# Designing a nanobody against DivK

The target is the bacterial polar-differentiation response regulator DivK: MKGNVTKQKPCVLIVEDDKENQKYLGLILKKNYDVEFCDSSTSFFDLLAQKQYSAIIMDITLKGEKNGLELTRELKNSKVYKNIPVVALSAHVFSQDRTKALDAGVKVYLTKPVDNKTLINTLHNLVKPGVIKK

The starting nanobody, numbered sequentially rather than by an antibody scheme, is: QVQLQESGGGLVQAGGSLRLSCAASGTIVSDNIMGWYRQAPGKEREFVAAILSSGYTIYADSVKGRFTISRDNAKNTVYLQMNSLKPEDTAVYYCAVNRGYGVKSGNAEYWGQGTQVTVSS

Predicted structure:
């Protein structure tokens, strides 16, 4: 049996360095998801190694040594983590930014500001309740 | 069948260095999260270091700056270079193939037999 009847919420990792955006996204999602935050590229893989995440919301414009696309490429090069779906959030509206994100392995690209219903529906389509892969 | 064989342990004076090796068979080290753990007498097994398939490395705070995990994919072997050793590093050191989560808590699928490291003052 893949996945068990566990009543715990799926966990979503939100990679976002803006505290107000973290607060906003947490408020939207906490009803249906356990939400954890990552505010820097330096802690991203450390967090992945500790907890099983059902999806990642990735702010592409993350400041630091590596941006969100670089983190996504590294994630997708990992046989252990490559199947975790990544939803990109970006203030960039140009088609070339969207293409770069999809080429990096992003599953869904959403522009900021993101509508609450759109984000929730996106995650619902990517995260299947009660399924834990071995 | 996955097998992990540690080697390189021994007795060393405080401040000295050792390099541990973990030769793997039945799995490819670069496809996995590989970890080092240690257990001192009377204590719980604790995390030391891990290397993810991407090459990203994770260390316990107590060993950061002194220990380095690495791998040689051609030899299918993981290493733990231990420098500036302290008596509190004395333990049996285990190599492991981790699951994708709970790495610091020791959520491992396969374990080696262990190699003893003893650091004298």
């Amino acid at each position: 049996m893949k996945g068990n009847v566990t009543k715990q919420k799926p966990c979503v990792l939100i990679v976002e360095d803006d505290k107000e955006n973290q607060k906003y996204l947490g408020l939207i999602l906490k009803k249906n998801y356990d939400v954890e935050f990552c505010d820097s590229s330096t802690s991203f893989f450390d967090l992945l190694a500790q907890k099983q995440y059902s999806a990642i919301i990735m702010d592409i414009t993350l400041k630091g040594e590596k941006n969100g696309l670089e983190l996504t490429r590294e994630l997708k090069n990992s046989k252990v983590y490559k199947n975790i779906p990544v939803v990109a959030l970006s203030a960039h509206v140009f088609s070339q930014d969207r293409t770069k994100a999809l080429d990096a392995g992003v599953k869904v690209y959403l522009t900021k500001p993101v509508d609450n219903k759109t984000l929730i529906n996106t995650l619902h389509n990517l995260v299947k309740p009660g399924v834990i892969k071995k | 069948q996955v097998q992990l064989q540690e080697s390189g342990g021994g007795l060393v004076q405080a401040g000295g260095s050792l390099r541990l090796s973990c030769a793997a068979s039945g799995t490819i080290v670069s496809d996995n999260i590989m970890g080092w753990y240690r257990q001192a007498p009377g204590k719980e097994r604790e995390f030391v270091a891990a290397i993810l398939s991407s090459g990203y490395t994770i260390y316990a705070d107590s060993v950061k700056g002194r220990f380095t995990i690495s791998r040689d994919n051609a030899k299918n072997t993981v290493y733990l270079q231990m420098n500036s050793l302290k008596p509190e590093d004395t333990a049996v050191y285990y190599c492991a193939v981790n699951r994708g989560y709970g790495v610091k808590s020791g959520n491992a699928e396969y374990w080696g037999q262990g190699t003893q490291v003893t650091v004298s003052s």

All structures and outcomes here are computed, so the verdicts reflect predictions and not measured affinities.

## The binder's CDR2 and CDR3 loops

What happens when the binder's glycine 100 changes to leucine?

The edit is computed to be strongly unfavorable. In the template, the best design so far, Gly100 of CDR3 hydrogen-bonds through its backbone to the target's Tyr81. The variant cannot be placed reliably on DivK, perhaps because leucine crowds this close approach.

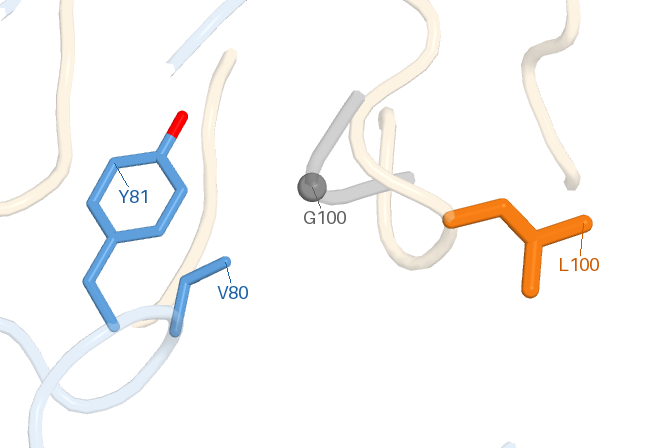
Glycine 100 to leucine, overlaid on the template's pose near Val80 and Tyr81, with the old side chain gray, the new one orange and target residues blue. Throughout, dashed lines are the polar contacts of just the one model drawn; the discussion ignores those that don't recur across predictions.

How does tyrosine 56 to isoleucine fare in CDR2?

Computed binding goes down sharply. Tyr56 rests against the target's helical Phe45 and hydrogen-bonds to the Thr42 backbone. Isoleucine has neither ring nor hydroxyl, which may explain why no convincing complex forms in this setting.

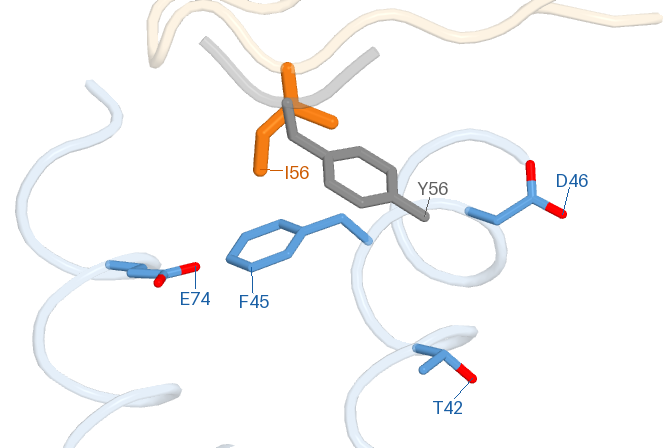
Tyrosine 56 to isoleucine, with target Thr42, Phe45 and Asp46.

What about combining leucine 52 to valine, isoleucine 58 to histidine and lysine 104 to leucine?

The combination is expected to hurt badly. In CDR2, Leu52 lies against the target's Phe45 and Tyr81, and Ile58 against its Asp46, while Lys104 of CDR3 meets its Gln50. The variant's placement is uncertain, and no single edit can be blamed.

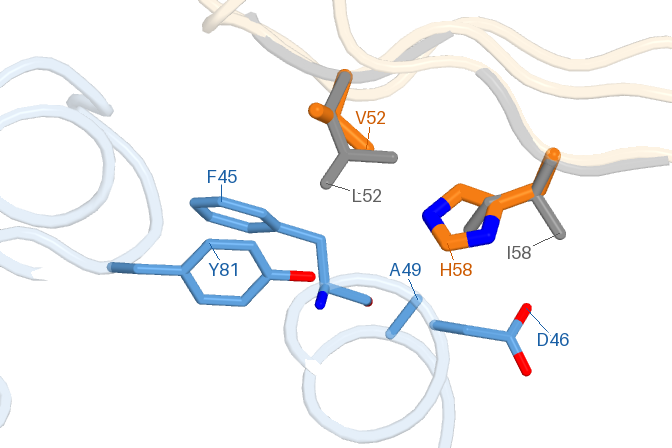
Isoleucine 58 to histidine and leucine 52 to valine, overlaid on the template's pose near target Phe45, Asp46 and Tyr81.

What does isoleucine 58 to lysine do?

It is computed to be very unfavorable. Lysine could in principle pair with the target's Asp46, yet no dependable binding arrangement emerges. Isoleucine's compact, nonpolar packing may matter more here than an opposite charge.

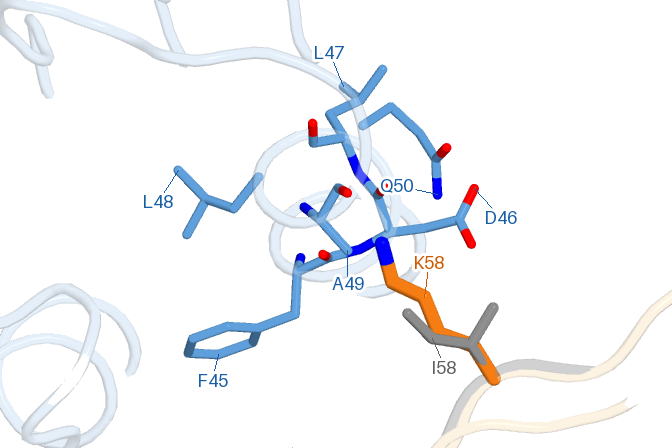
Isoleucine 58 to lysine, overlaid on the template's pose near target Phe45 and Asp46.

What follows from tyrosine 56 to lysine, tyrosine 101 to alanine and lysine 104 to glycine together?

Computed binding goes far down. The edits remove the ring beside the target's Phe45, the CDR3 ring against its Lys51 and Gln52, and the side chain at its Gln50. Their combined loss plausibly explains why the variant finds no clear seat.

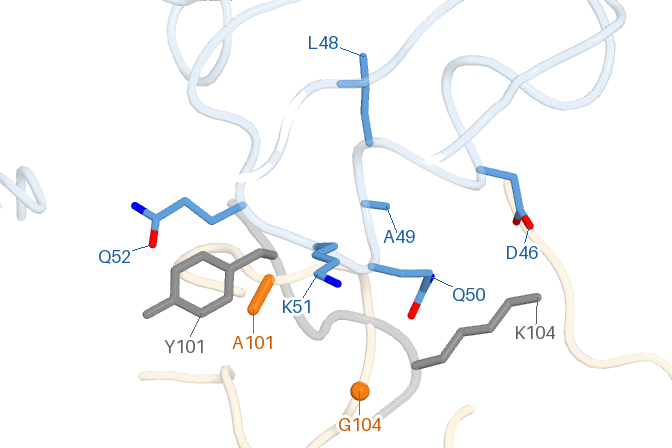
Tyrosine 101 to alanine and lysine 104 to glycine, overlaid on the template's pose near target Gln50, Lys51 and Gln52.

And tyrosine 56 to asparagine, with tyrosine 101 to leucine and glycine 102 to asparagine?

This set is expected to hurt greatly. Both rings go again, as does Gly102, whose backbone hydrogen-bonds to that of the target's Ala49 and Gln50. The complex becomes uncertain, and any of the edits could be responsible.

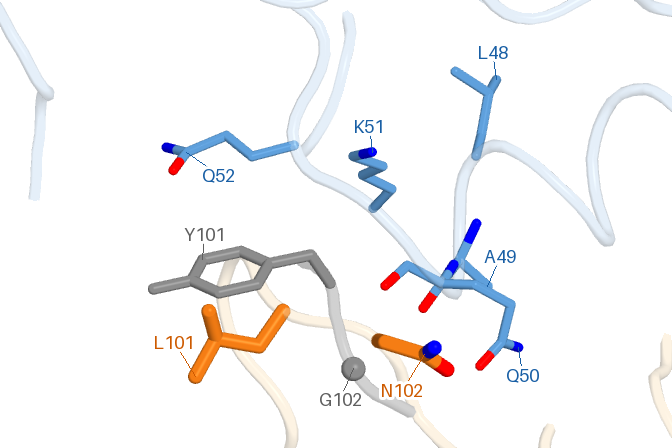
Tyrosine 101 to leucine and glycine 102 to asparagine, overlaid on the template's pose near target Ala49, Gln50, Lys51 and Gln52.

## CDR2 between a target loop and helix

What is the effect of serine 53 to lysine?

The edit is computed to be highly unfavorable. The binder's Ser53 hydrogen-bonds to Ser78 in a target loop, and the variant has no trustworthy placement. A long, positive side chain probably fits poorly so near the target's Lys79.

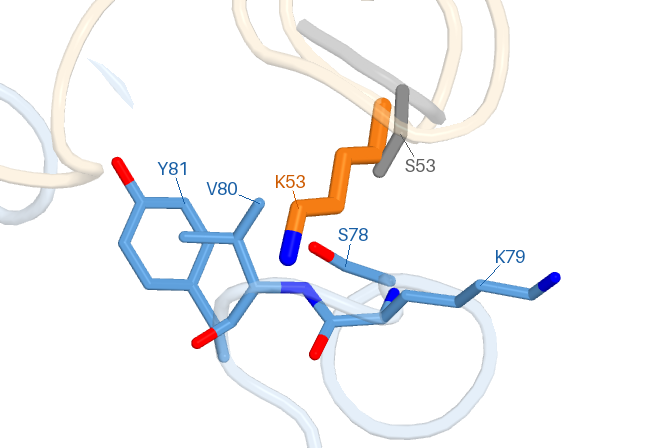
Serine 53 to lysine, overlaid on the template's pose near target Ser78, Lys79 and Val80.

How does tyrosine 56 to leucine compare with the template?

Computed binding goes down steeply, with no settled complex. Leucine could offer the target's Phe45 a nonpolar surface, but it cannot reproduce the hydrogen bond to Thr42, which this template may depend on.

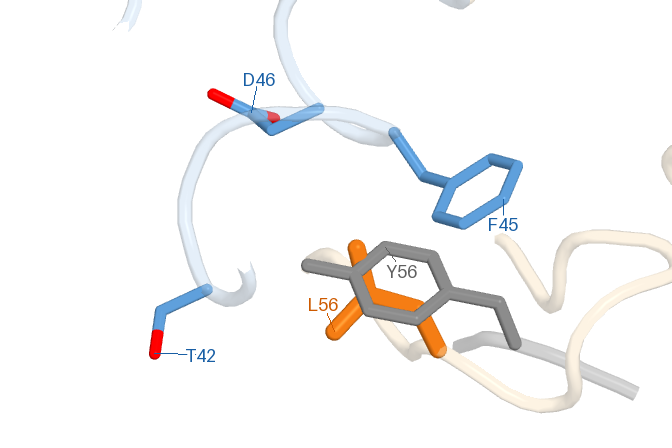
Tyrosine 56 to leucine, with target Thr42, Phe45 and Asp46.

## The aromatic positions of the binder

What comes of tyrosine 101 to valine?

It is expected to hurt considerably. Tyr101 lies along the target's loop residues Lys51 and Gln52, and the variant loses a well-defined position. Valine is probably too short to cover them.

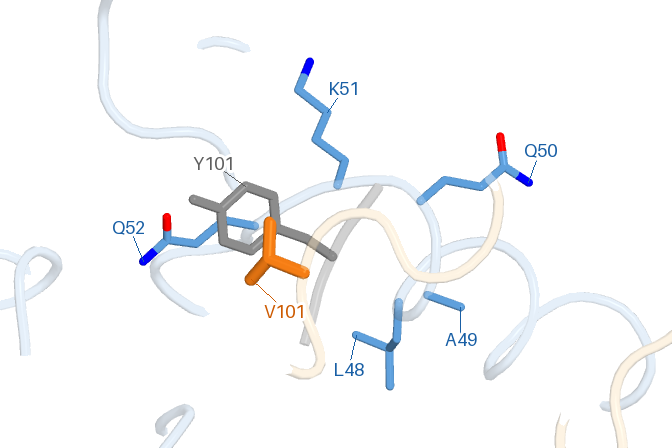
Tyrosine 101 to valine, with target Lys51 and Gln52.

And tyrosine 101 to phenylalanine?

Computed binding stays about level, and the template is kept. Phe101 lies against the target's Lys51 and Gln52 just as tyrosine does. This suggests that the ring matters and the hydroxyl is dispensable.

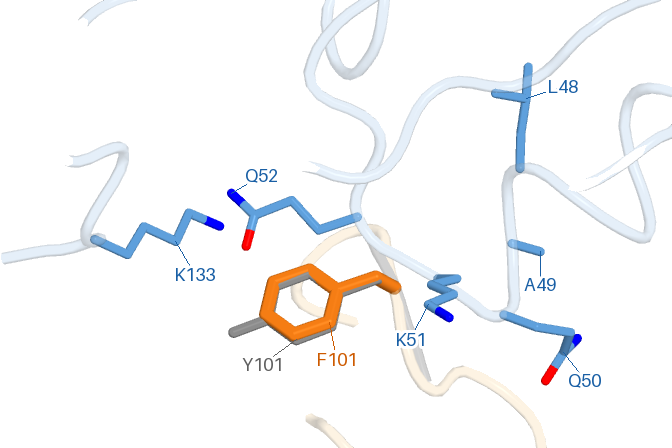
Tyrosine 101 to phenylalanine, with target Lys51 and Gln52.

Where does tyrosine 56 to valine lead?

The variant is computed to be markedly unfavorable, and its placement is doubtful. Valine cannot bond to the target's Thr42 through its side chain and offers Phe45 little surface. In this template, no aliphatic replacement tried stands in for tyrosine.

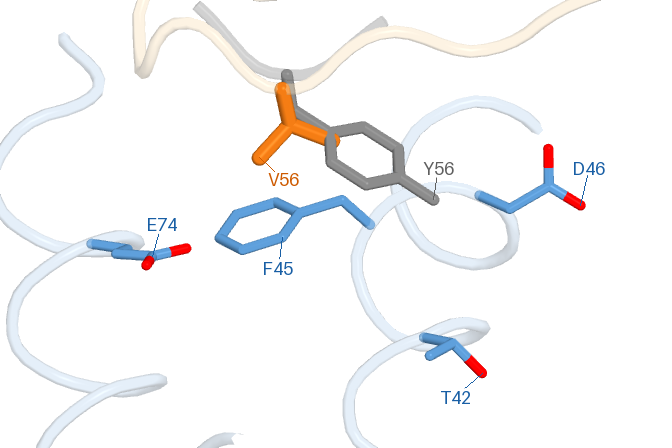
Tyrosine 56 to valine, with target Thr42, Phe45 and Asp46.

## The target's helix ends

What does glycine 102 to arginine change?

Computed binding goes down, though less steeply than in the other losses so far. Gly102 pairs backbone to backbone with the target's Ala49 and Gln50 at a helix end. Arginine leaves the complex uncertain, possibly because this pairing needs glycine's flexibility or small size.

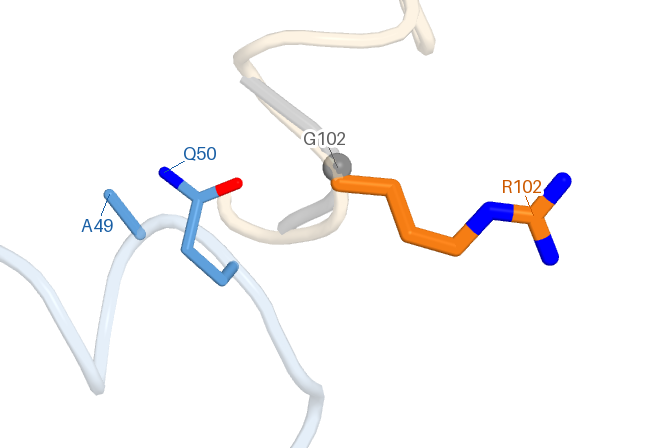
Glycine 102 to arginine, with target Ala49 and Gln50.

What happens with serine 54 to asparagine in CDR2?

The edit is computed to be strongly favorable, and the variant becomes the template. Ser54 only grazes the target's Glu74. Asn54 hydrogen-bonds to the Glu74 backbone and settles against the target's Asn77 and Ser78, so its longer amide side chain seems to bridge a gap.

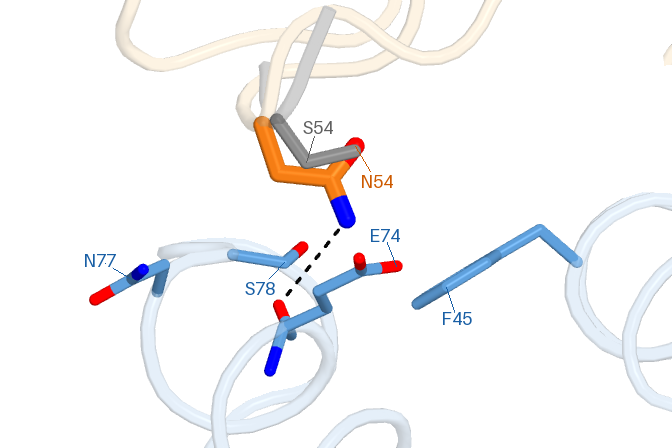
Serine 54 to asparagine, with target Glu74, Asn77 and Ser78.

How do leucine 52 to methionine, asparagine 54 to glutamine and valine 103 to alanine fare together?

They are expected to hurt severely, so the Asn54 template stays. Leu52 touches the target's Phe45, and Val103 of CDR3 both rests on its Ala49 and pairs with that residue's backbone. The variant cannot be positioned with confidence. Glutamine may overshoot Glu74, but the other edits could equally be the cause.

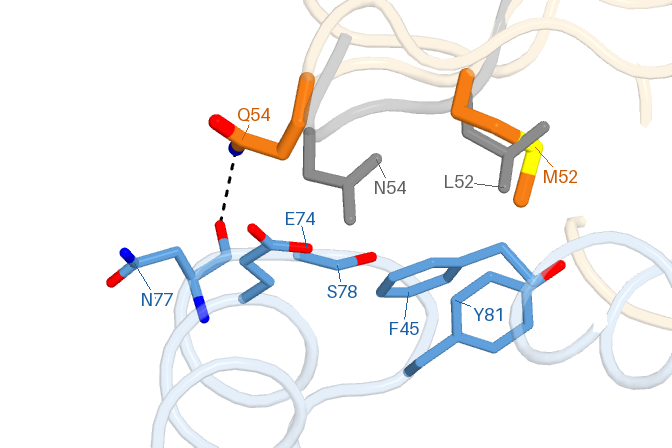
Asparagine 54 to glutamine and leucine 52 to methionine, with target Phe45, Glu74, Asn77 and Ser78.

## Around the target's Asp46 and Ser78

What results from tyrosine 56 to isoleucine, lysine 104 to arginine and glutamate 109 to alanine?

The set is expected to help, and all three edits join the template. Ile56 keeps contact with the target's Phe45 but gives up tyrosine's hydrogen bonds to Thr42 and, in this template, Asp46. Arg104 retains lysine's packing and backbone hydrogen bond with the target's Gln50 and adds a salt bridge to Asp46, which the binder's Ile58 now touches again. Position 109 in CDR3 has no lasting target contact before or after.

Isoleucine 56 alone is computed to hurt the starting design, so context evidently matters. Asn54 or the salt bridge may compensate for the missing tyrosine, but no variant separates the contributions.

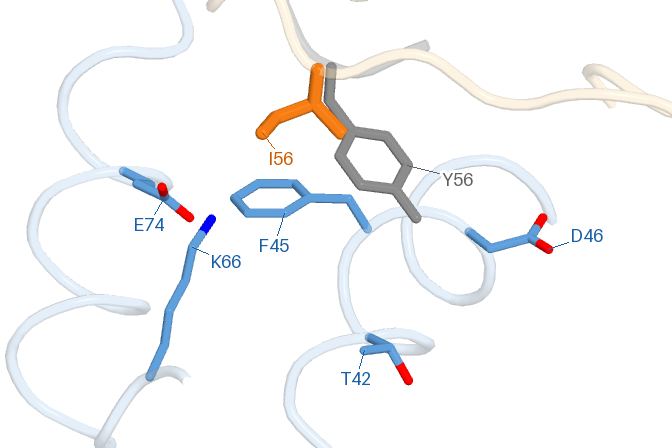
Tyrosine 56 to isoleucine, with target Thr42, Phe45 and Asp46.

What about serine 53 to aspartate?

Computed binding goes up, and the edit is carried forward. Asp53 keeps serine's hydrogen bonds to the target's Ser78 and Lys79 backbone, adds one to the Val80 backbone, and nestles against Ser78 and Val80. The binder's Val103 also gains a backbone hydrogen bond to the target's Gln50. A short carboxylate can accept bonds from several backbone amides, which may be why it suits this loop where lysine does not.

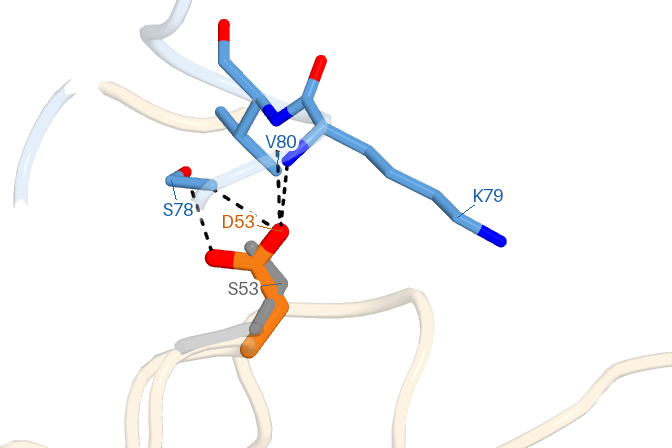
Serine 53 to aspartate, with target Ser78, Lys79 and Val80.

## What DivK wants from a binder

The best design carries Asp53, Asn54, Ile56, Arg104 and Ala109. It has a confidently modelled interface and is computed to be far more favorable than the start.

Its sequence is: QVQLQESGGGLVQAGGSLRLSCAASGTIVSDNIMGWYRQAPGKEREFVAAILDNGITIYADSVKGRFTISRDNAKNTVYLQMNSLKPEDTAVYYCAVNRGYGVRSGNAAYWGQGTQVTVSS

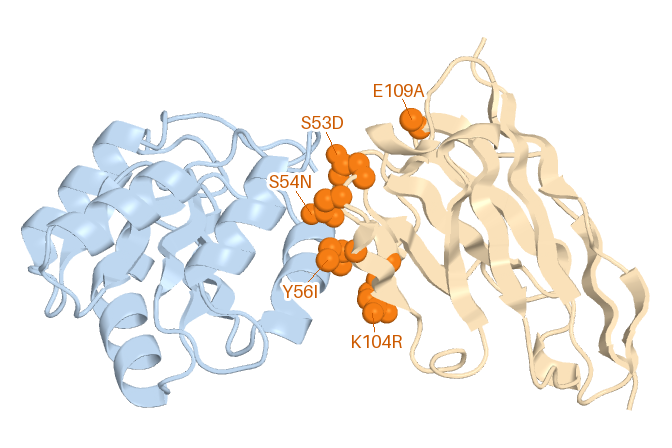
The final complex, with the target pale blue, the binder pale orange and side chains changed from the start as orange spheres.

The predictions favor short hydrogen-bonding side chains facing the target from Glu74 to Val80, with the clearest evidence for binder Asn54 and Asp53. In CDR1, the unedited Asp31 forms a salt bridge with the target's Lys79, and Ile33 covers its Val80 and Tyr81.

Along the target's Phe45 and Asp46, they favor nonpolar binder residues at 52, 56 and 58, accompanied by Arg104 reaching Asp46. In CDR3, they favor glycines at 100 and 102, an aromatic ring at 101, and the backbone pairing of Gly102 and Val103 with the target's Ala49 and Gln50.

They disfavor lysine at binder positions 53 and 58, bulky replacements for those glycines, a small side chain at 101, and removing Tyr56 without supporting edits elsewhere.